A minibinder against a Rosistilla carboxypeptidase regulatory-like domain

The surface covered by this binder is a stretch of beta strands and adjoining loops on a carboxypeptidase regulatory-like domain-containing protein from Rosistilla. Methionine and isoleucine side chains lie on the strands, with arginine, asparagine and threonine among their neighbors.

The target sequence is: MSKTLNSKLAAGTVVLMMLLSGCGGGTDPEGFVQLPGEVTWNGEPIQDGMIIFRGSDSSERNVAAPITDGKFIVKIQPGKKTVEVTAMREVPGKFGVGPSGEQVPLTEAYIPAKYNTASELTTEIVVPGTETLQFALQEN

The starting binder, 94 residues long, is: SLSKRSEEMLEKVFKYIKKEAPKIKSKKKLRKFLKEVAKKFKLEKVKINSFGHLLYVELYFKEKEGKRSKVEVLFSKNKKGGWELFKKNIEPLN

Co-folded model of the target and the binder:
Amino acid sequence: MSKTLNSKLAAGTVVLMMLLSGCGGGTDPEGFVQLPGEVTWNGEPIQDGMIIFRGSDSSERNVAAPITDGKFIVKIQPGKKTVEVTAMREVPGKFGVGPSGEQVPLTEAYIPAKYNTASELTTEIVVPGTETLQFALQEN
Amino acid sequence: SLSKRSEEMLEKVFKYIKKEAPKIKSKKKLRKFLKEVAKKFKLEKVKINSFGHLLYVELYFKEKEGKRSKVEVLFSKNKKGGWELFKKNIEPLN
């Protein structure tokens, strides 16, 4: 039962893929890939952050992804990238007023300029080859 | 699940922002500009939040009668001091 259905689906998929490959002349004109990644600050996962990748070539698109619990997923072109990381954390003991009048923790940005506004962080994405991205950021 | 009309509107919005934002040097002026963009393109609303040195912006618009969507975009300064838009995500709200 399942093998027969899979065979029919595979045959249909193969015909469609061959048509796209044969008719298009090229596959992905921009060469984007989706890569998972991880970012830490002083060994701890960044809970709430943003990562930006800037290409070195004018033909490449700059992209950004949120960082949640130290993880991100980015759709990105191969090549050398300058990487920028920003993150927010709660300020202990400091609170503001939320939309309904409730007490909410205040937050602050804490990643130093060498990882964002004056970034020295780089990476190179190679396809095929690169399967995941990892950035270990440290205060010193 | 975006309608063709909404996709065309967003293309015009992003084209306009990409043209004008690099001319803007301060976060305060960019906030004012984005509010003017919301009026110009009849967006439902715009939410503008700081995220460190970045601006995190949500653009809200209506797809169909009763249906709502948002686009989440990020602004960062480029090396010349002007603001650069990054497109992040589009999602339905209901």
């Amino acid at each position: 039962m399942s093998k027969t259905l899979n065979s029919k689906l595979a045959a249909g998929t193969v015909v469609l893929m061959m048509l796209l490959s044969g008719c298009g002349g090229g596959t992905d004109p921009e060469g984007f890939v989706q890569l998972p990644g991880e970012v830490t600050w002083n060994g701890e996962p960044i809970q709430d952050g943003m990562i930006i990748f800037r290409g070195s070539d004018s033909s490449e698109r700059n992209v950004a992804a949120p960082i949640t619990d130290g993880k991100f997923i980015v759709k990105i072109q191969p090549g050398k990238k300058t990487v920028e990381v920003t993150a927010m954390r709660e300020v202990p003991g400091k609170f503001g007023v939320g939309p309904s009048g409730e007490q909410v923790p205040l937050t602050e940005a804490y990643i130093p300029a060498k990882y964002n506004t004056a970034s020295e962080l780089t990476t190179e994405i190679v396809v095929p080859g690169t399967e995941t991205l990892q950035f270990a950021l440290q205060e010193n | 699940s975006l309608s063709k009309r909404s996709e065309e509107m967003l293309e015009k919005v992003f084209k306009y922002i990409k043209k004008e934002a690099p001319k803007i040097k301060s976060k305060k002026k960019l906030r004012k500009f984005l509010k003017e963009v919301a009026k110009k393109f009849k967006l439902e609303k715009v939410k503008i939040n700081s995220f460190g040195h970045l601006l995190y912006v949500e653009l809200y618009f209506k797809e169909k009668e009763g249906k709502r969507s948002k686009v989440e975009v990020l602004f960062s300064k480029n090396k010349k001091g002007g603001w650069e838009l990054f497109k992040k995500n589009i999602e339905p709200l209901n």

All structures and binding effects described here are computed, and only experiments could confirm them. Each design is made from, and compared with, the best one so far, called the parent.

The first design has aspartate in place of both His53 and Glu63, valine in place of Leu74 and alanine in place of Ser76. In the parent, His53 rests against target Thr86, Asn116 and Thr117, Leu74 covers target Met50 and Ile52, and Ser76 hydrogen-bonds to target Arg54; Glu63 has no lasting contact. Predicted binding after these substitutions is much weaker. The model cannot place the binder reliably, and no single change can be blamed.

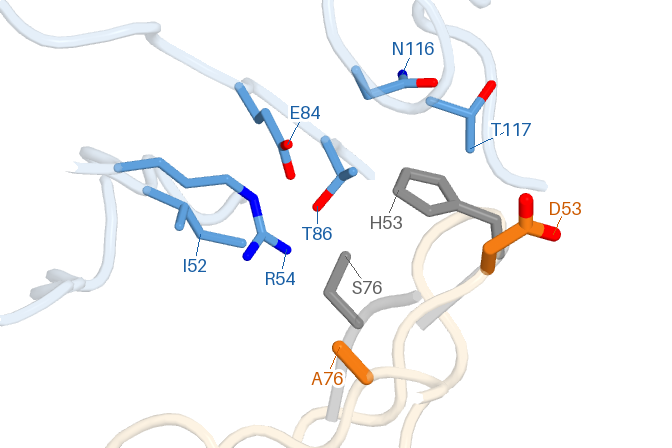
Aspartate in place of His53 and alanine in place of Ser76 near target Arg54, Thr86 and Asn116, with old side chains gray, new ones orange and target residues blue. Here and below, any dashes link polar atoms that lie close in one sampled model; the discussion ignores those that don't recur across predictions.

The next design puts methionine in place of His53 and Leu54, and valine in place of Leu74 and Phe86. Binder Leu54 shares target Met50 and Ile52 with Leu74, while Phe86, on the fourth strand, lies against target Ile52, Arg54, Asn62 and Val63. With this set, computed binding goes down. No dependable pose emerges, perhaps because so much packing is reshaped at once.

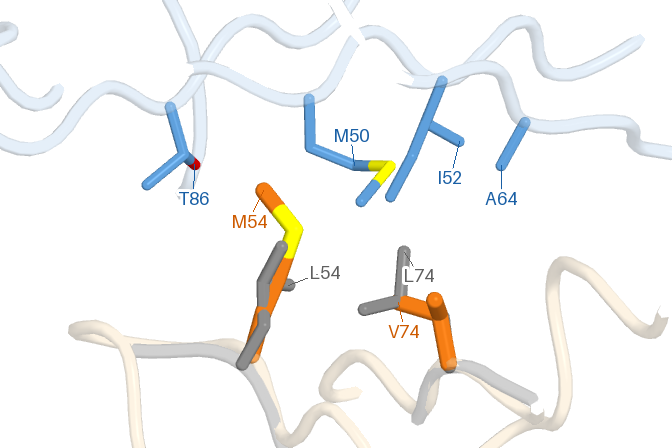
Methionine in place of Leu54 and valine in place of Leu74, overlaid on the parent's pose by target Met50 and Ile52.

Leucine in place of Phe86 alters that fourth-strand contact alone. It is worth a look because it greatly impairs predicted binding. The binder's placement becomes uncertain, suggesting that a smaller, branched side chain cannot stand in for the broad aromatic ring.

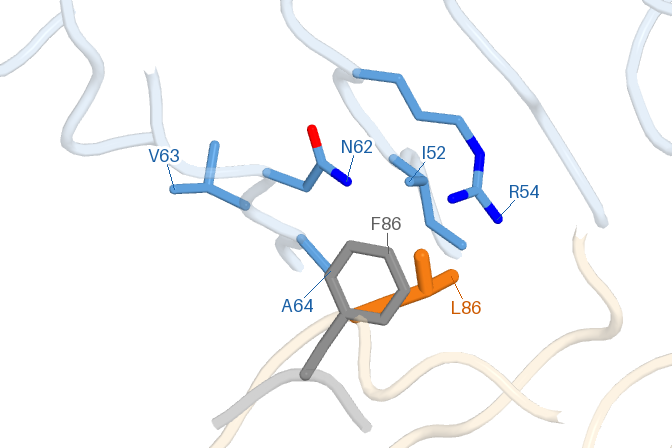
Leucine in place of Phe86, overlaid on the parent's pose by target Ile52, Arg54 and Val63.

Another design has tyrosine in place of Leu54, glutamine in place of Leu74, proline in place of Lys88 and arginine in place of Ile90. The leucines cover target Met50 and Ile52, Lys88 meets target Pro66, and Ile90 has no regular partner. Set against the parent, its modelled binding is far inferior. No clear complex forms in the model; glutamine may suit the nonpolar patch poorly, and proline may disrupt the strand.

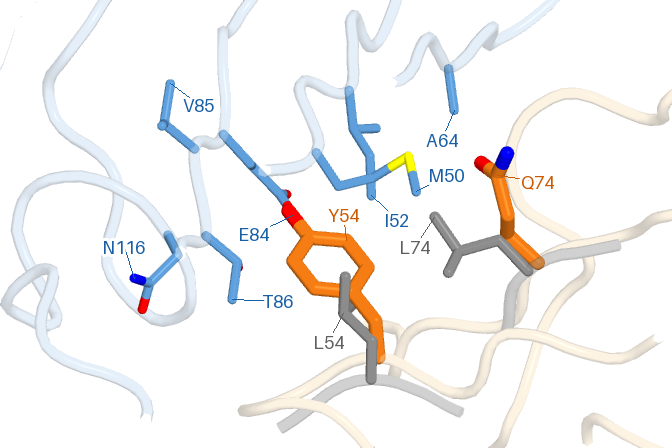
Tyrosine in place of Leu54 and glutamine in place of Leu74, overlaid on the parent's pose by target Met50, Ile52 and Thr86.

Aspartate in place of Lys77 reverses a charge on the third strand, at a residue with a backbone hydrogen bond to target Arg54. Binding after this substitution is predicted to be much weaker. The pose is unresolved. A backbone bond need not depend on the side chain, so the contact alone does not explain the loss.

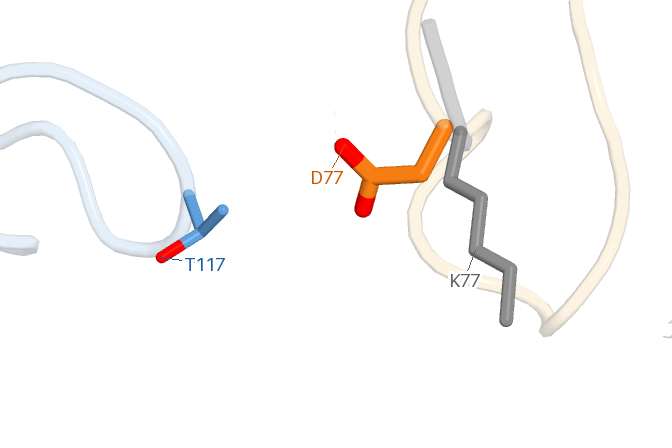
Aspartate in place of Lys77, overlaid on the parent's pose with target Thr117.

Lysine in place of His53 changes the loop residue that meets target Thr86, Asn116 and Thr117. Here computed binding goes down sharply. The binder finds no reliable position, possibly because a compact ring fits these small polar residues better than a long, charged chain.

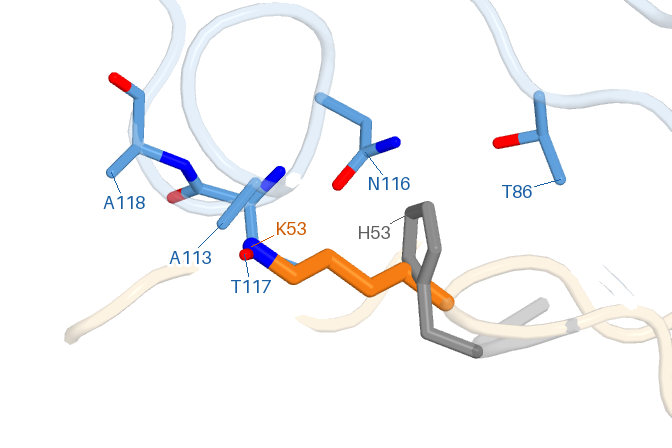
Lysine in place of His53, overlaid on the parent's pose by target Thr86, Asn116 and Thr117.

Isoleucine in place of Leu10 alters the first helix at a site with no lasting target contact. It merits attention because it greatly improves predicted binding, and this design becomes the parent. Ile10 makes no lasting contact either, but the pose shifts: binder Leu54 trades target Ile52 for Thr86, and binder Phe86 trades target Arg54 for Ala64. The effect is presumably indirect, perhaps through packing within the binder.

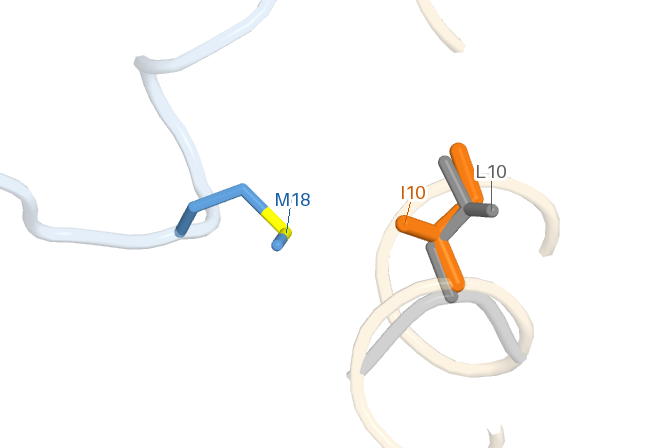
Isoleucine in place of Leu10, with the earlier binder overlaid on the new pose and target Met18 drawn.

The following design has phenylalanine in place of Glu7, methionine in place of Glu11, tyrosine in place of Glu72 and leucine in place of Glu84. Of these glutamates only Glu84 engages the target, through a salt bridge to its Arg54 and a hydrogen bond to its Asn62. Compared with the parent, predicted binding is far inferior. No trustworthy pose remains. Leucine can make neither polar bond, though the other changes may also matter.

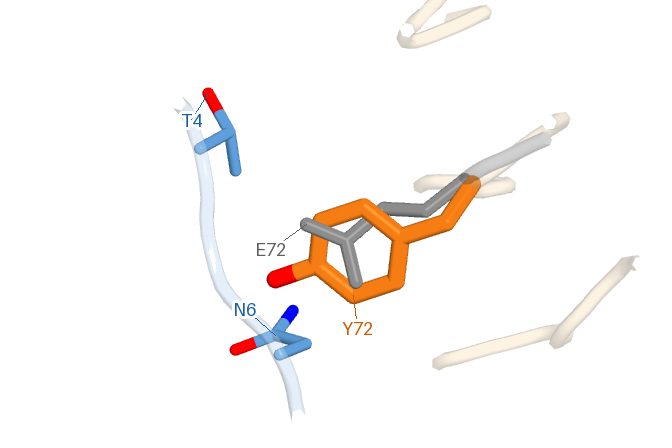
Tyrosine in place of Glu72, overlaid on the parent's pose by target Thr4 and Asn6.

Glutamate in place of Lys18 reverses a charge on the first helix, where the lysine has no steady partner on the target. Modelled binding afterward is about the same, and the parent is kept. The pose shifts, but the glutamate also goes unpaired, which probably explains the indifference.

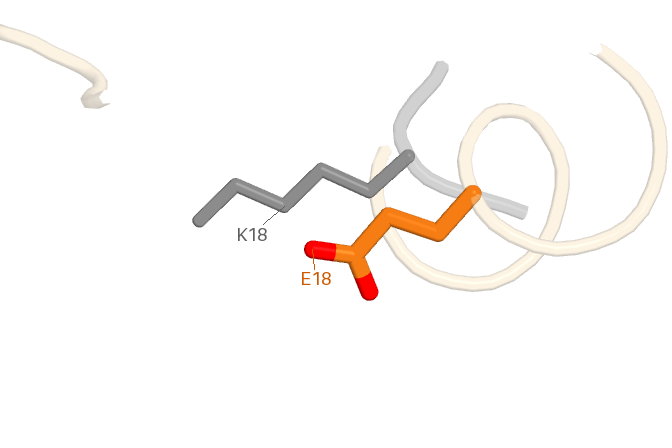
Glutamate in place of Lys18, with no target residue near enough to draw.

Aspartate in place of Glu84 shortens the binder side chain that reaches target Arg54 and Asn62. With this substitution, predicted binding goes down. Asp84 lies against Arg54 and keeps the salt bridge, but the bond to Asn62 is gone. Binder Leu54 and Phe86 return to their starting contacts, and Ser76 gains a hydrogen bond to the target's own Glu84. Reach seems to matter as well as charge.

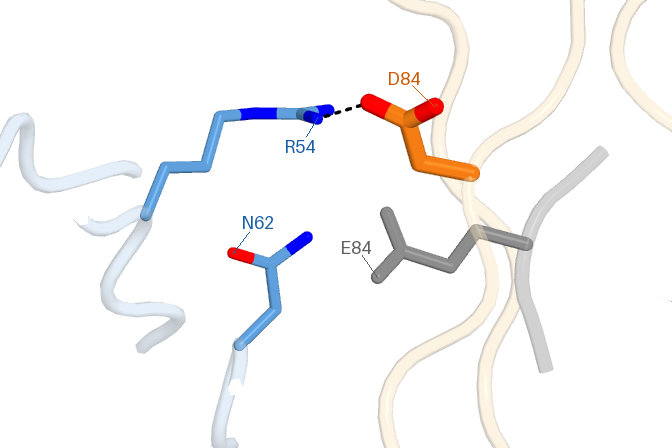
Aspartate in place of binder Glu84, beside target Arg54 and Asn62.

Next come aspartate in place of Glu7, tyrosine in place of Phe51, lysine in place of Tyr56 and arginine in place of Ile90. Only Phe51, on the first strand, has steady contacts, with target Asp48, Gly49, Met50, Thr86 and Met88. The combination is of interest because it impairs computed binding. In a shifted pose, Tyr51 hydrogen-bonds to target Asp48 and Gly49 but leaves Met50, which binder Lys56 only grazes. The new bonds may not repay the lost nonpolar packing, although the tyrosine's effect is not isolated.

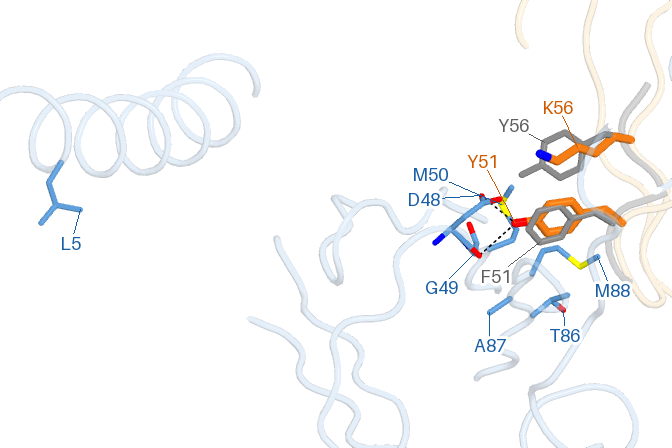
Tyrosine in place of Phe51 and lysine in place of Tyr56, near target Asp48, Gly49 and Met50.

A further design has phenylalanine in place of Asn49 and Tyr56, glutamine in place of Glu72 and aspartate in place of Phe86. Only Phe86 consistently touches the target, now at Ile52, Asn62, Val63 and Ala64. Beside the parent, its predicted binding proves far inferior. The model settles on no pose; a small charged group on this largely nonpolar patch is a likely contributor.

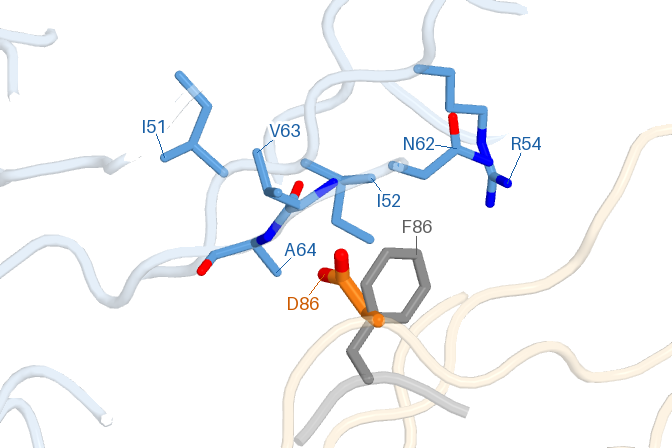
Aspartate in place of Phe86, overlaid on the parent's pose by target Ile52, Val63 and Ala64.

Arginine in place of Asn49 is then combined with valine in place of Leu74, phenylalanine in place of Ser76 and aspartate in place of Asn78. Leu74 touches target Met50, Ser76 bonds to target Arg54, Asn78 brushes that arginine, and Asn49 has no regular contact. Expected binding after these substitutions is much weaker. Placement is unreliable. A bulky ring may crowd the serine's site, but its share cannot be separated out.

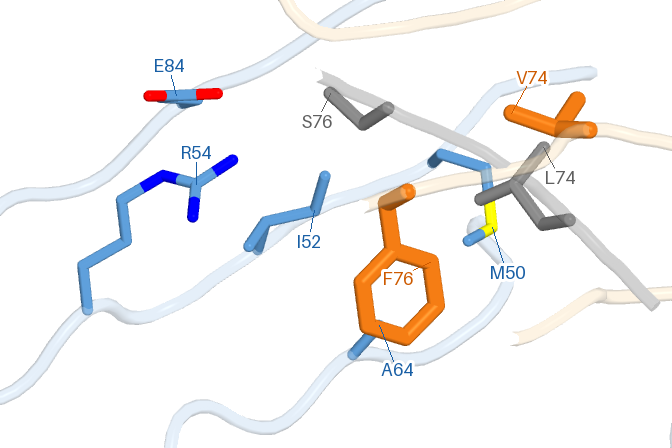
Phenylalanine in place of Ser76 and valine in place of Leu74, near target Met50, Ile52 and Arg54.

The next design carries asparagine in place of Glu11 and Glu91, and arginine in place of Phe14 and Glu84. Among these, only Glu84 holds the target, at Arg54 and Asn62. For this set, modelled binding falls steeply. The binder adopts a different pose in which none of the new residues makes steady contact. Repulsion between binder Arg84 and target Arg54 is one plausible cause.

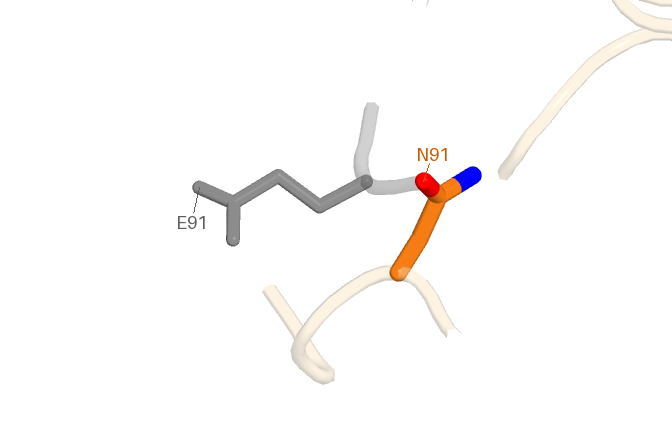
Asparagine in place of Glu91, with the parent overlaid on the new pose and no target residue near enough to draw.

Asparagine in place of Phe51 comes with glutamine in place of Glu72, aspartate in place of Phe86 and alanine in place of Asn89. The two rings cover the patches around target Met50 and Ile52, while the other two residues lack lasting contacts. The design is instructive because it severely impairs predicted binding. No convincing pose is found, consistent with the loss of both aromatic contacts.

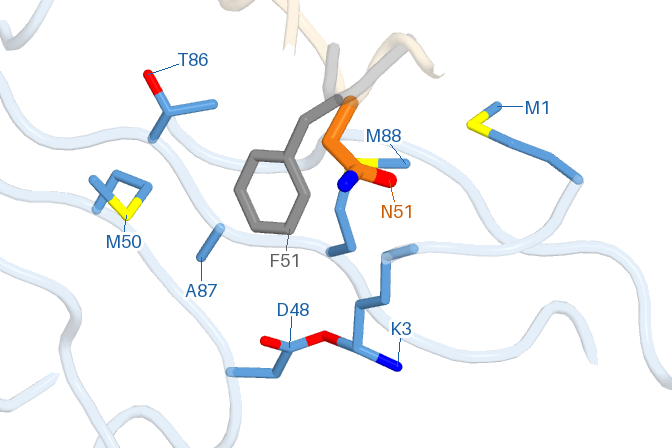
Asparagine in place of Phe51, overlaid on the parent's pose by target Asp48, Met50 and Met88.

Another design has lysine in place of Glu7, glutamate in place of Lys18 and Lys87, and valine in place of Leu74. Only Leu74 has a steady partner, target Met50. Set against the parent, its computed binding is far superior, and all four substitutions are carried forward. In a shifted pose, binder Glu87 lies against target Arg61, forms a salt bridge with it, and pairs its backbone with those of target Asn62 and Ala64. Binder Glu11 also bridges to Arg61, Glu18 grazes it, and Lys7 has no steady contact. Val74 touches target Met50 and Ala64.

Elsewhere, binder Ser76 switches from target Arg54 to target Glu84, binder Phe86 exchanges target Ala64 for Phe53, and binder Glu84 releases target Asn62. Acidic groups around Arg61, together with the backbone pairing, probably account for the gain, although no single substitution can be credited.

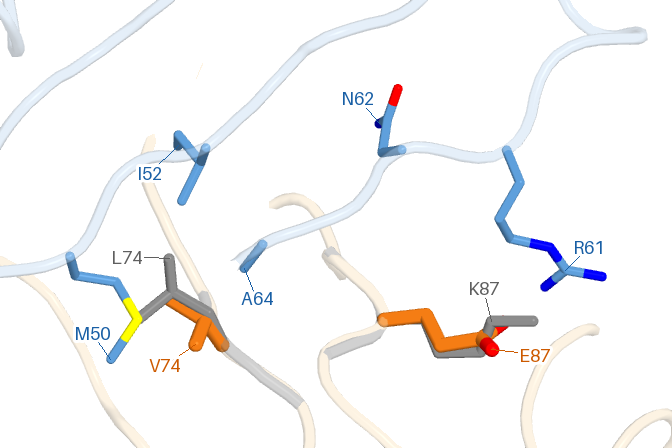
Glutamate in place of Lys87 and valine in place of Leu74 near target Met50, Arg61, Asn62 and Ala64, with the earlier binder overlaid on the new pose.

Lysine in place of Glu11 is next joined by isoleucine in place of Phe14 and phenylalanine in place of Glu87 and Lys88. Both glutamates pair with target Arg61, Phe14 skims it, and Lys88 lies across target Met50, Ala64 and Pro66. Predicted binding after these changes is much weaker. The pose shifts, with Phe87 on target Val63 and Ala64, Lys11 on target Leu16, and Phe88 just reaching target Val15 and Leu16. These contacts apparently cannot replace the salt bridges and backbone pairing.

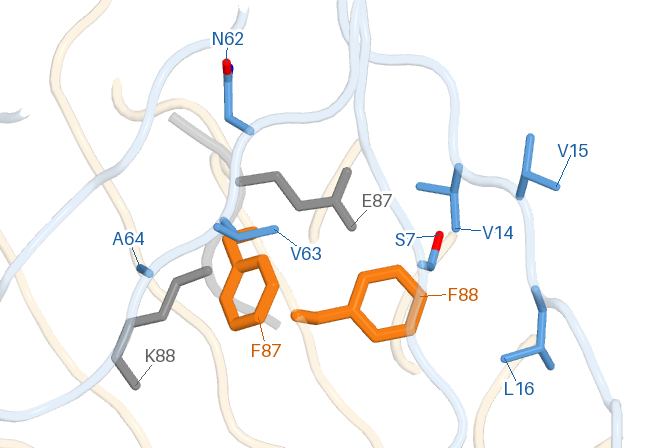
Phenylalanine in place of Glu87 and Lys88, near target Val15, Leu16, Val63 and Ala64.

A further design has lysine in place of Glu18 and Glu84, tyrosine in place of Phe51 and glycine in place of Lys77. In the parent, Glu18 grazes target Arg61, Phe51 covers the patch around target Met50, and Lys77 and Glu84 both hold target Arg54. Here computed binding goes far down. In a different pose, Tyr51 hydrogen-bonds to target Asp48, while the other new residues have no steady contact. Losing both links to Arg54 probably contributes.

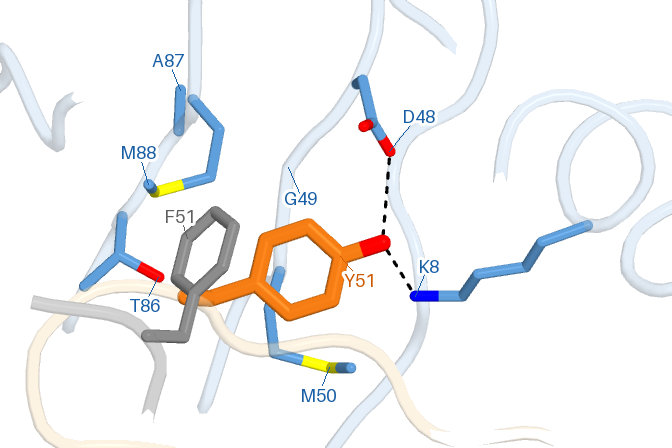
Tyrosine in place of Phe51, near target Asp48, Gly49, Met50 and Met88.

The best design overall combines isoleucine in place of Leu10 with lysine in place of Glu7, glutamate in place of Lys18 and Lys87, and valine in place of Leu74. It is predicted to bind far better than the starting binder, and its interface is modelled with confidence.

Its sequence is: SLSKRSKEMIEKVFKYIEKEAPKIKSKKKLRKFLKEVAKKFKLEKVKINSFGHLLYVELYFKEKEGKRSKVEVVFSKNKKGGWELFEKNIEPLN

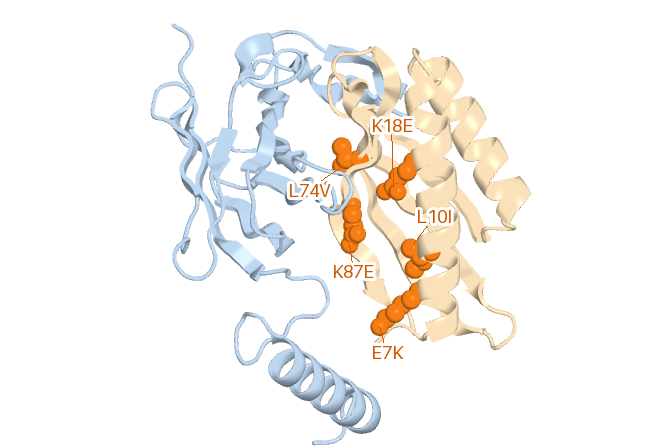
The whole final complex, with the target pale blue, the binder pale orange and side chains that differ from the start as orange spheres.

The predictions favor a binder that covers the target's nonpolar strand residues and pairs with its arginines. Phenylalanine at binder position 51 covers target Met50 and Met88, and another at 86 covers target Ile52 and Val63. Binder Leu54, Val74 and Lys88 complete the packing around Met50, and His53 suits the target loop at Asn116 and Thr117. Glutamate is preferred at binder position 84 for target Arg54, and at 11 and 87 for target Arg61. The favored design also keeps Ser76 and Lys77, which both take part in hydrogen bonds, and has isoleucine at position 10, away from direct contact.

The predictions argue against shrinking binder Phe86, shortening binder Glu84, or placing lysine at 53 or aspartate at 77. Less certainly, since these changes come only in combinations, they disfavor more polar residues at binder position 51, bulk at 76, proline in the fourth strand and positive charges facing either target arginine.